# Antibody substitutions at a site on prefoldin subunit beta

An N-terminal methionine, a flexible hydrophobic side chain at the very tip of the protein, distinguishes the site examined here on prefoldin subunit beta from Methanoculleus marisnigri. The site combines loops near both ends of the target chain with the adjoining helices.

Target sequence: MENIPPKVQNQLAMLQQMQQQLQTVVSQKGQYELTIREARRAVEDLADVPEDAAVFMNVGSVMMQKSKEQVLASLNERIETLELRVKSLEKQEKALQGRFEQLSSQIRGALEGKQQPPGPA

Starting antibody Fv: VH: EVQLVQSGAEVKKPGESLKISCKGSGYSSKPQIFGWVRQMPGKGLEWMGIIYPVVMYERYSPSFQGQVTISADKSITTAYLQWSSLKASDTAMYYCARRDPDDTETYWGQGTLVTVSS VL: DIVMTQTPLSSPVTLGQPASISCRSSQSLVNSDGDPFLSWLQQRPGQPPRLLIYDVKDRESGVPDRFSGSGAGTDFTLKISRVEAEDVGVYYCMQEGHTYMTFGGGTKVEIK

Predicted starting complex, target first:
Amino acid sequence: MENIPPKVQNQLAMLQQMQQQLQTVVSQKGQYELTIREARRAVEDLADVPEDAAVFMNVGSVMMQKSKEQVLASLNERIETLELRVKSLEKQEKALQGRFEQLSSQIRGALEGKQQPPGPA
Amino acid sequence: EVQLVQSGAEVKKPGESLKISCKGSGYSSKPQIFGWVRQMPGKGLEWMGIIYPVVMYERYSPSFQGQVTISADKSITTAYLQWSSLKASDTAMYYCARRDPDDTETYWGQGTLVTVSS
Amino acid sequence: DIVMTQTPLSSPVTLGQPASISCRSSQSLVNSDGDPFLSWLQQRPGQPPRLLIYDVKDRESGVPDRFSGSGAGTDFTLKISRVEAEDVGVYYCMQEGHTYMTFGGGTKVEIK
């Protein structure tokens, strides 16, 4: 429907790829944040459990008995690991968003500057 | 064969608002560019405007500037054509058209008939 | 605005005979690379438009070779070498400038 310069065509394709990358990063971050929230709730719920009580934890498809101390250590280690991954994803998201906005501005400028006046005399 | 699916026919009264849609079928990894075309009963084709959803940039024909709004959703797969206050003269068939920026192929929707009468 | 003027308005044709449609632009359609910005659309009765020819002479995928486009500057032509029953409809020329797209008024091809 419209003649678009090859440079702008390539920039539009790059921008679409960046948008897909942003969606992936946001989705991965959301999954980790949900897992962190669940793990923190488990830590909170364990606060009232006696130190010598039997606690059961799923390890893959197997339910295993572990001490309260072992379960808390495992949960806290998972939270710490996932929080580092979330920070890494936030840094990626911010960098991608910045580049996306810069390229978007360049494309918009090119499209506006390419408005064709009435044809040559 | 239809590659763009437009929203269904509308019967409206003057002064009412309306938003019609055009959605690309299937998956595309390429940026979409949507155009809107009006065809009044028994008349030819009129270009209304175009949108580049990935950069949220729209441009209108002078005849339609300020008369309609062209937009797209955040997923960039659906384009919209919207009136804030319909007139009887808006009675027409409205087509959307789509092409990828580096592709020579152009896809047309099936059309949306809008009827505005008192 | 670039004005696109099509002639004739109606082209009744005997089956198997040629048809020729003229389109004239109010301004030259040559871009900075020398390529014209002109396309031809076909609209069969009751159907949406379909792209036939782009860049003056290049056939869209699936368009039979009996359709050909030619022209330069301000004068362009669509030819159908042997009209078939399925070619009945209205044909539009269209310029694809960076600012606006404009259509010709249309030419109705029909079998007499």

All structures and binding outcomes described here are computational estimates, and none has been measured. Numbering runs sequentially along each chain and follows no antibody scheme. Binder residues are labelled VH or VL, and unlabelled residues belong to the target. Each mutant is built on and compared with the working design, the best one up to that point.

## The heavy- and light-chain binding loops

VL F37T with VL T99L probably weakens predicted binding and is not retained. Neither this mutant nor the starting design can be placed reliably on the target, so contacts cannot explain the difference.

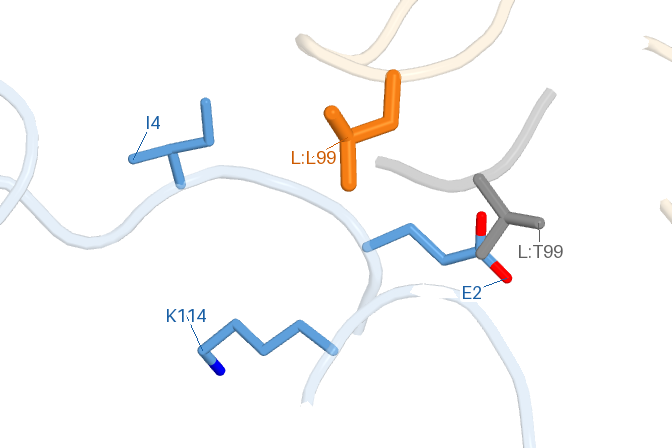
VL T99L near Glu2, Ile4 and Lys114, with the old binder laid onto the new pose, the old side chain gray, the new one orange and target residues blue. The close-ups each come from a single predicted structure, whose polar contacts are dashed; the text counts only contacts that most of the models share.

Our calculations indicate that VH V55W with VL H98Q disfavors complex formation. Tryptophan adds considerable bulk to CDR-H2, but the binding mode remains uncertain and neither substitution can be singled out.

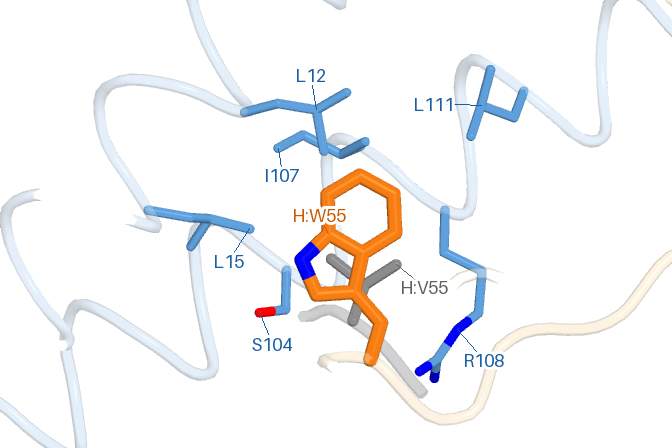
VH V55W among Leu12, Leu15, Ser104, Ile107, Arg108 and Leu111.

The mutant carrying VH I33W and VH Y57E is modelled as a compromised binder. It enlarges a CDR-H1 side chain and trades a CDR-H2 ring for a charge, again with no dependable contacts to interpret.

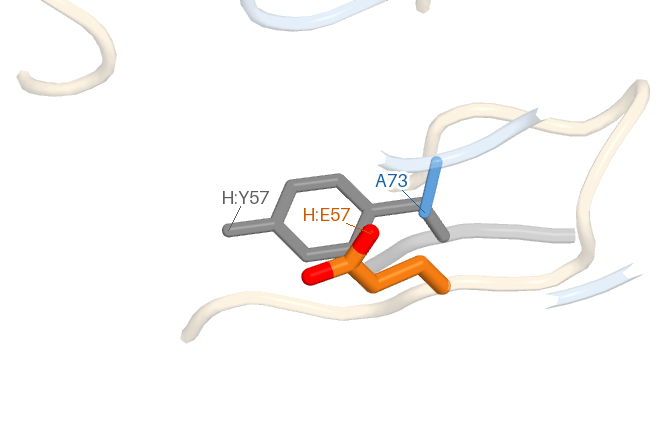
VH Y57E near Ala73, with the old binder superimposed on the new pose.

Together, VH S28D, VH R99L and VH P101S have no appreciable effect on predicted binding. Shifting the charge and removing a CDR-H3 proline leave the antibody's placement unresolved.

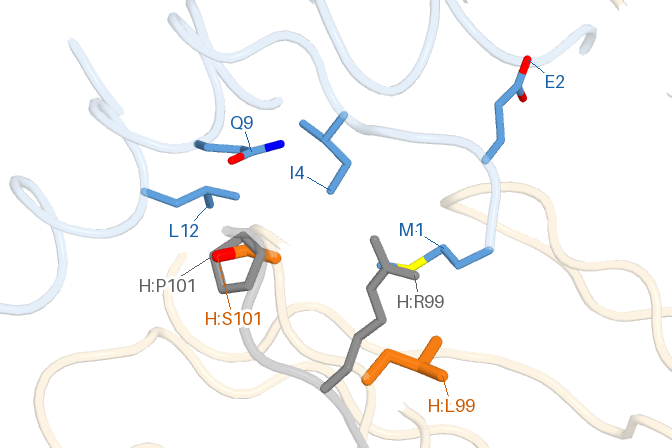
VH P101S and VH R99L with Met1, Glu2, Ile4, Gln9 and Leu12.

The calculations find VH I50K with VL T99N roughly neutral toward complex formation. No well-defined complex emerges, and the starting sequence remains the working design.

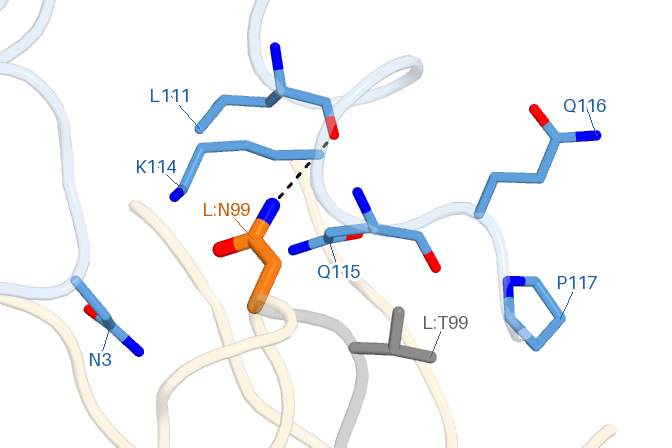
VL T99N near Asn3, Leu111 and Lys114 to Pro117.

## The target helices and the loop beyond Leu111

The mutant with VH V54I and VL T99R behaves as a greatly improved binder in the predictions and becomes the working design. A defined interface appears, with VH Ile54 in CDR-H2 resting against the helical residues Leu15 and Gln16. In CDR-L3, VL Arg99 forms a salt bridge with Glu112 and a hydrogen bond to its backbone. Isoleucine's extra carbon may fill out a hydrophobic contact while arginine supplies a complementary charge, but their contributions cannot be separated.

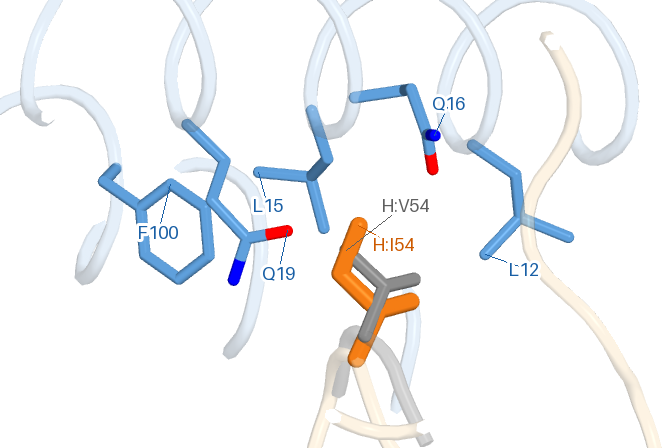
VH V54I beside Leu12, Leu15, Gln16, Gln19 and Phe100.

VL F37L with VL H98L leaves predicted binding essentially unchanged and is not kept. VL Leu37 meets Asn3 as phenylalanine does, suggesting that the ring is unnecessary. Where VL His98 only grazes the target, leucine lies against Gln115 and its backbone hydrogen-bonds to Lys114, while VH Tyr57 loses contact with Arg108.

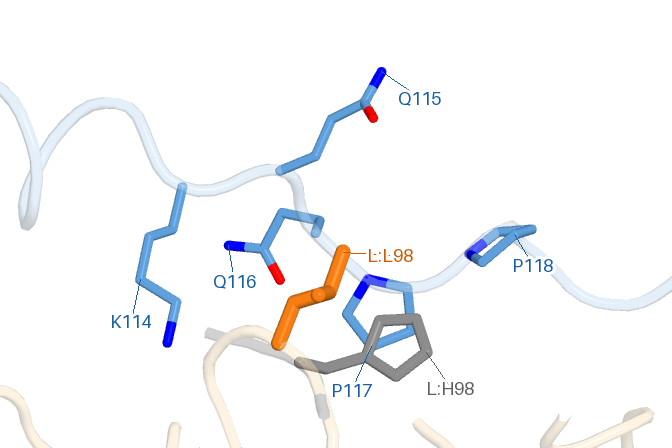
VL H98L alongside Lys114 to Pro118.

Our calculations show VH Y57F with VL R99K to be about neutral, so the working design stands. VH Phe57 preserves the packing against Arg108, Leu111 and Glu112 but lacks the hydroxyl that bonds to Glu112. VL Lys99 rests on Gln115, giving up arginine's bonds to Glu112. These polar links therefore appear dispensable here.

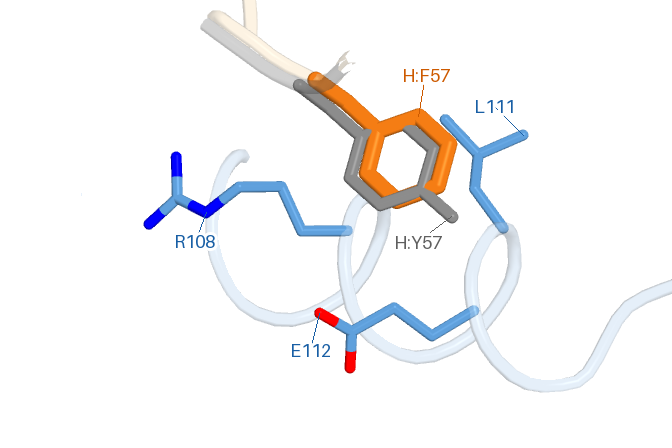
VH Y57F with Arg108, Leu111 and Glu112.

The mutant combining VL G97T and VL R99Q is predicted to be a poorer binder and is set aside. VL Thr97 loses glycine's marginal contact with Gln115, and VL Gln99 leaves Glu112 for the backbone of Lys114 and Gln116. Because the previous mutant tolerates losing the salt bridge, the cost may lie in replacing a flexible glycine or in packing lost elsewhere, at Glu2, Asn3 and Arg108.

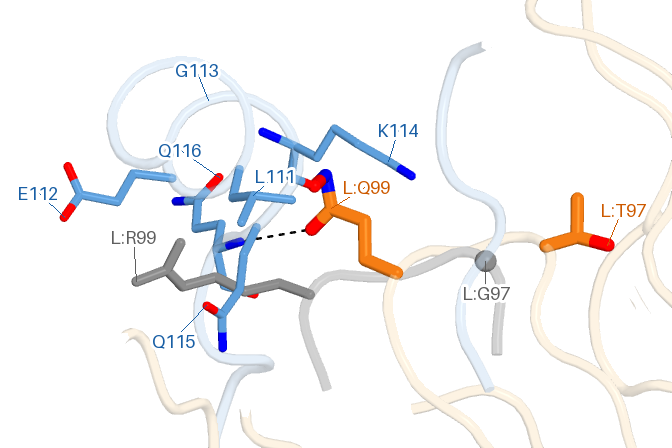
VL R99Q and VL G97T beside Leu111 to Gln116.

## The N-terminal loop and first helix

VH G35W, VH R98N and VL F37L together make little difference to predicted binding and are not adopted. VH Trp35 packs against Met1, which glycine scarcely reaches, while VH position 98 stays peripheral. VL Leu37 now only brushes Asn3, and VH Pro31 and VH Tyr52 lose packing on Leu12, possibly offsetting the gain.

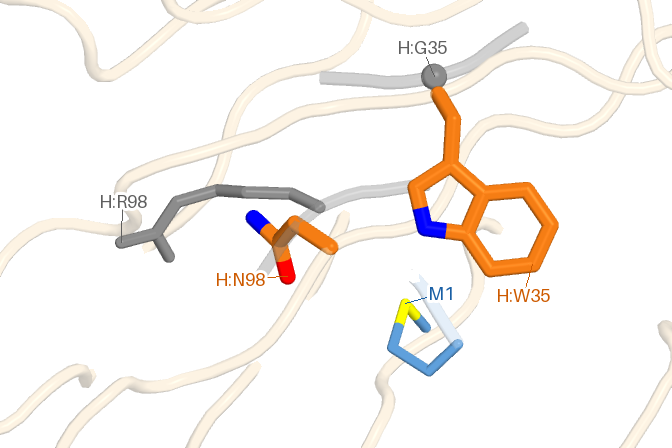
VH G35W and VH R98N with Met1.

By our calculations, VH P31V with VL F37V slightly favors complex formation, and both enter the working design. VH Val31 in CDR-H1 keeps proline's contacts with Leu12 and Gln16 and adds a backbone hydrogen bond to Gln16. VL Val37 in CDR-L1 still meets Asn3, whose backbone now pairs with that of VL Glu96. The small gain may reflect a better main-chain fit in either region.

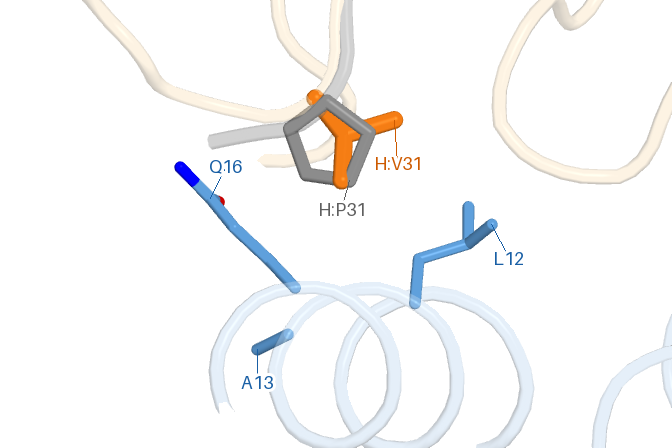
VH P31V beside Leu12, Ala13 and Gln16.

The mutant bearing VH R99L, VL E96V and VL G97S is a weaker binder in the model and is dropped. VH Arg99 in CDR-H3 lies against Met1 and hydrogen-bonds to the Glu2 backbone, whereas leucine, with no side-chain donor, holds no lasting contact. VL Val96 still engages Met1 and Asn3, and VL Ser97 only skims them. The antibody also shifts and loses CDR-H1 bonds to Gln16, so the penalty may be spread across the interface.

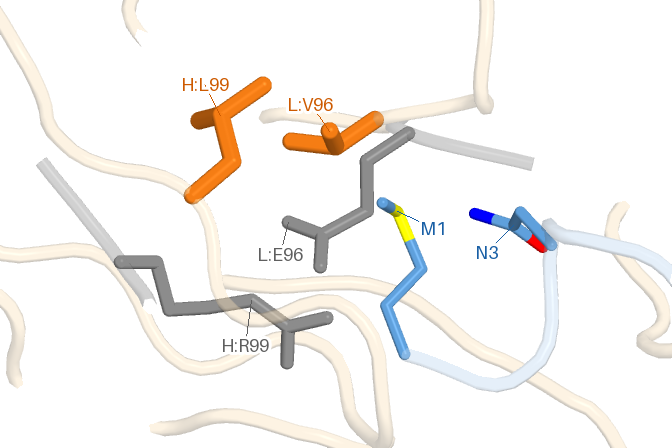
VL E96V and VH R99L near Met1 and Asn3, with the old binder overlaid on the new pose.

VL D33Y with VL E96S has no clear effect on computed binding and is not carried forward. VL Tyr33 reaches Pro5 and Pro6, where aspartate makes no stable contact. VL Ser96 exchanges packing on Met1 for a hydrogen bond to its backbone. Packing lost between VH Val31 and Leu12, and between VH Ile54 and Gln16, may cancel any benefit.

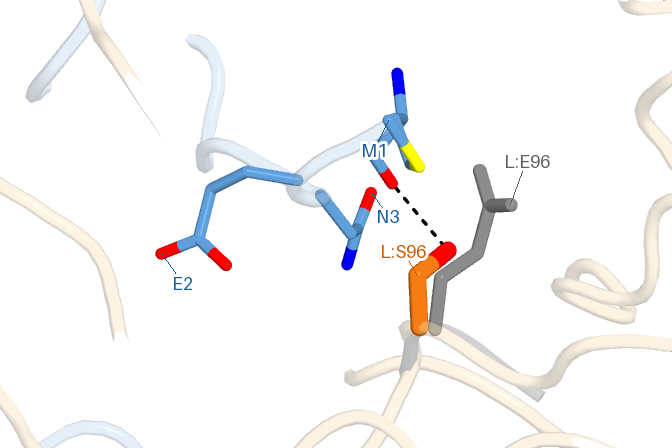
VL E96S with Met1, Glu2 and Asn3.

Our calculations indicate that VH R99Q, VH P101V and VL R99K together slightly favor complex formation, and all three join the working design. VH Gln99 keeps the Glu2 backbone bond and packs against both Met1 and Glu2, suggesting that a neutral donor suffices. VH Val101 gives up proline's contacts with Gln9 and spans the hydrophobic Ile4 and Leu12. VL Lys99 retains the Glu112 salt bridge in this setting, though not arginine's backbone bonds. No single substitution can be credited.

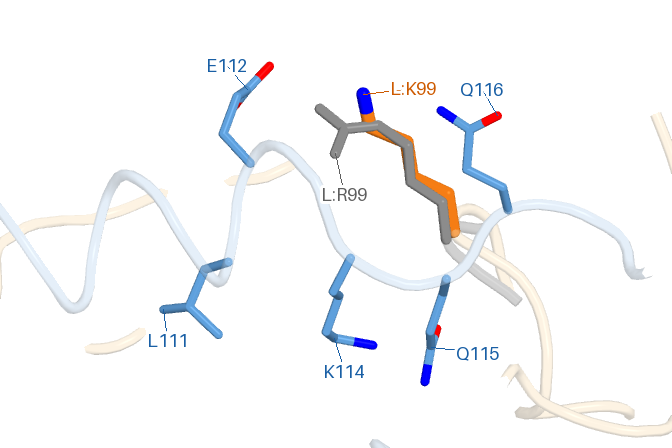
VL R99K near Leu111, Glu112, Lys114, Gln115 and Gln116.

## The helical face and its edges

The mutant with VH I54T and VH V55Y is predicted to be a severely compromised binder and is rejected. In the working design, VH Ile54 covers Leu15 and Gln16, while VH Val55 fits against Ser104, Ile107 and Arg108; the mutant has no reliable placement at all. Threonine may be too small and polar for the first patch, or tyrosine too large for the second. Crowding would also fit the earlier mutant containing VH V55W.

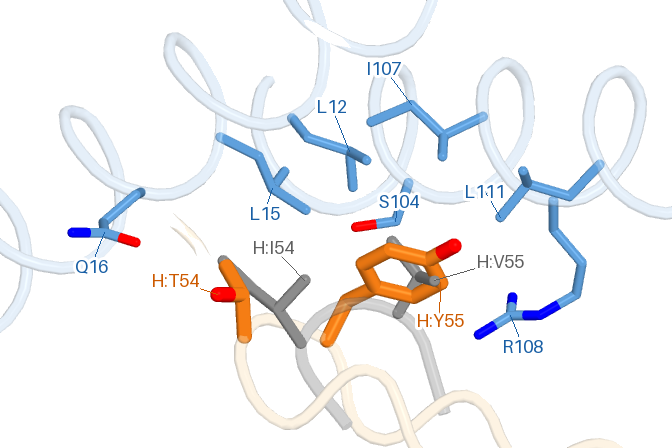
VH V55Y and VH I54T among Leu12, Leu15, Gln16, Ser104, Ile107, Arg108 and Leu111.

VH D102R with VL E96S leaves predicted binding about the same, and the working design is unchanged. VH Arg102 packs against Gln9 and Asn10 and hydrogen-bonds to the latter, whereas aspartate hardly reaches Gln9. VL Ser96 keeps the bond to the Met1 backbone but loses glutamate's packing there. The added contacts bring no evident net benefit.

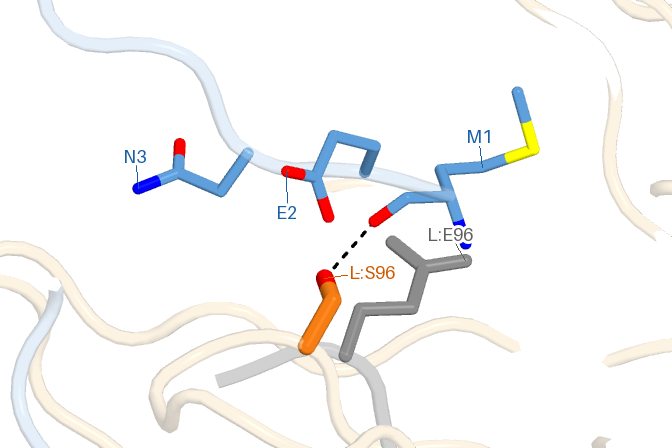
VL E96S beside Met1, Glu2 and Asn3.

In our calculations, VH Y57L with VH R98I disfavors complex formation, and neither is retained. VH Leu57 still touches Leu111 and Glu112 but loses Arg108 and tyrosine's hydrogen bonds, while VH position 98 remains at the fringe of Met1. Since phenylalanine is tolerated at VH position 57, losing the ring is a likelier cause than losing the hydroxyl, although an indirect effect of VH R98I is possible.

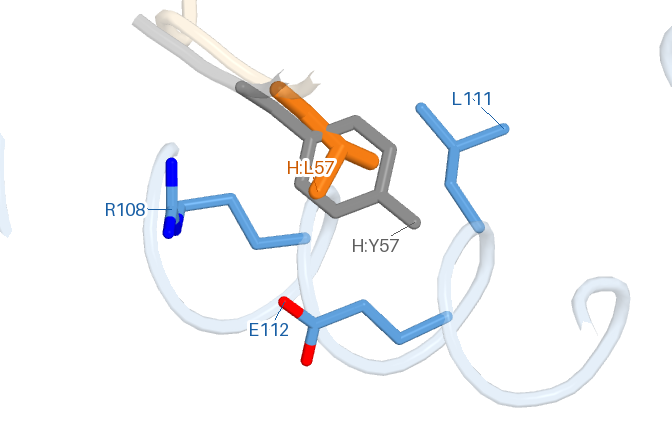
VH Y57L with Arg108, Leu111 and Glu112.

## The interface as a whole

The best design overall differs from the start by VH P31V, VH V54I, VH R99Q, VH P101V, VL F37V and VL T99K. Its predicted binding is far better than that of the starting antibody, and its interface is modelled with moderate confidence.

Final sequence: VH: EVQLVQSGAEVKKPGESLKISCKGSGYSSKVQIFGWVRQMPGKGLEWMGIIYPIVMYERYSPSFQGQVTISADKSITTAYLQWSSLKASDTAMYYCARQDVDDTETYWGQGTLVTVSS VL: DIVMTQTPLSSPVTLGQPASISCRSSQSLVNSDGDPVLSWLQQRPGQPPRLLIYDVKDRESGVPDRFSGSGAGTDFTLKISRVEAEDVGVYYCMQEGHKYMTFGGGTKVEIK

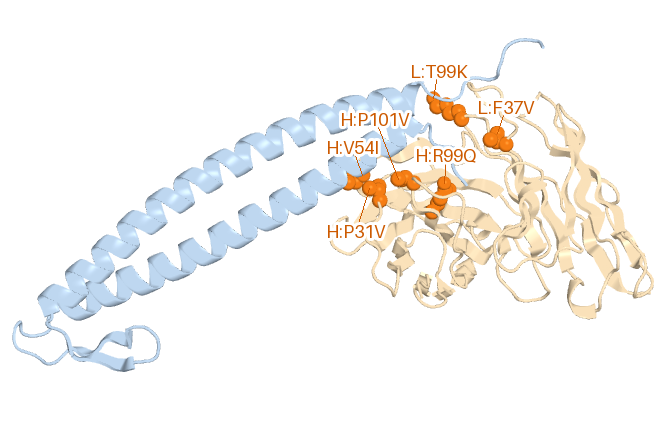
The final complex, with the target pale blue, the binder pale orange and side chains that differ from the start as orange spheres.

The predictions favor compact, branched hydrophobic side chains along the target helices: VH Ile54 on Leu15 and Gln16, VH Val55 by Ile107, and VH Val31 and VH Val101 around Leu12. They also favor an aromatic ring at VH position 57, lying across Arg108, Leu111 and Glu112. Arginine or lysine suits VL position 99 near Glu112, although the salt bridge does not appear essential.

At the N-terminus, the modelled interface combines packing with hydrogen bonds to the exposed target backbone, using glutamine or arginine at VH position 99 and glutamate at VL position 96, where serine is tolerated. VH Tyr52 and VH Arg59 hold Glu2 through a hydrogen bond and a salt bridge, but neither is varied here.

The predictions argue against bulky aromatics at VH position 55, a small polar residue at VH position 54, leucine at VH positions 57 or 99 in the established interface, and replacement of VL Gly97. Each of these cautions is an inference from mutants with more than one substitution.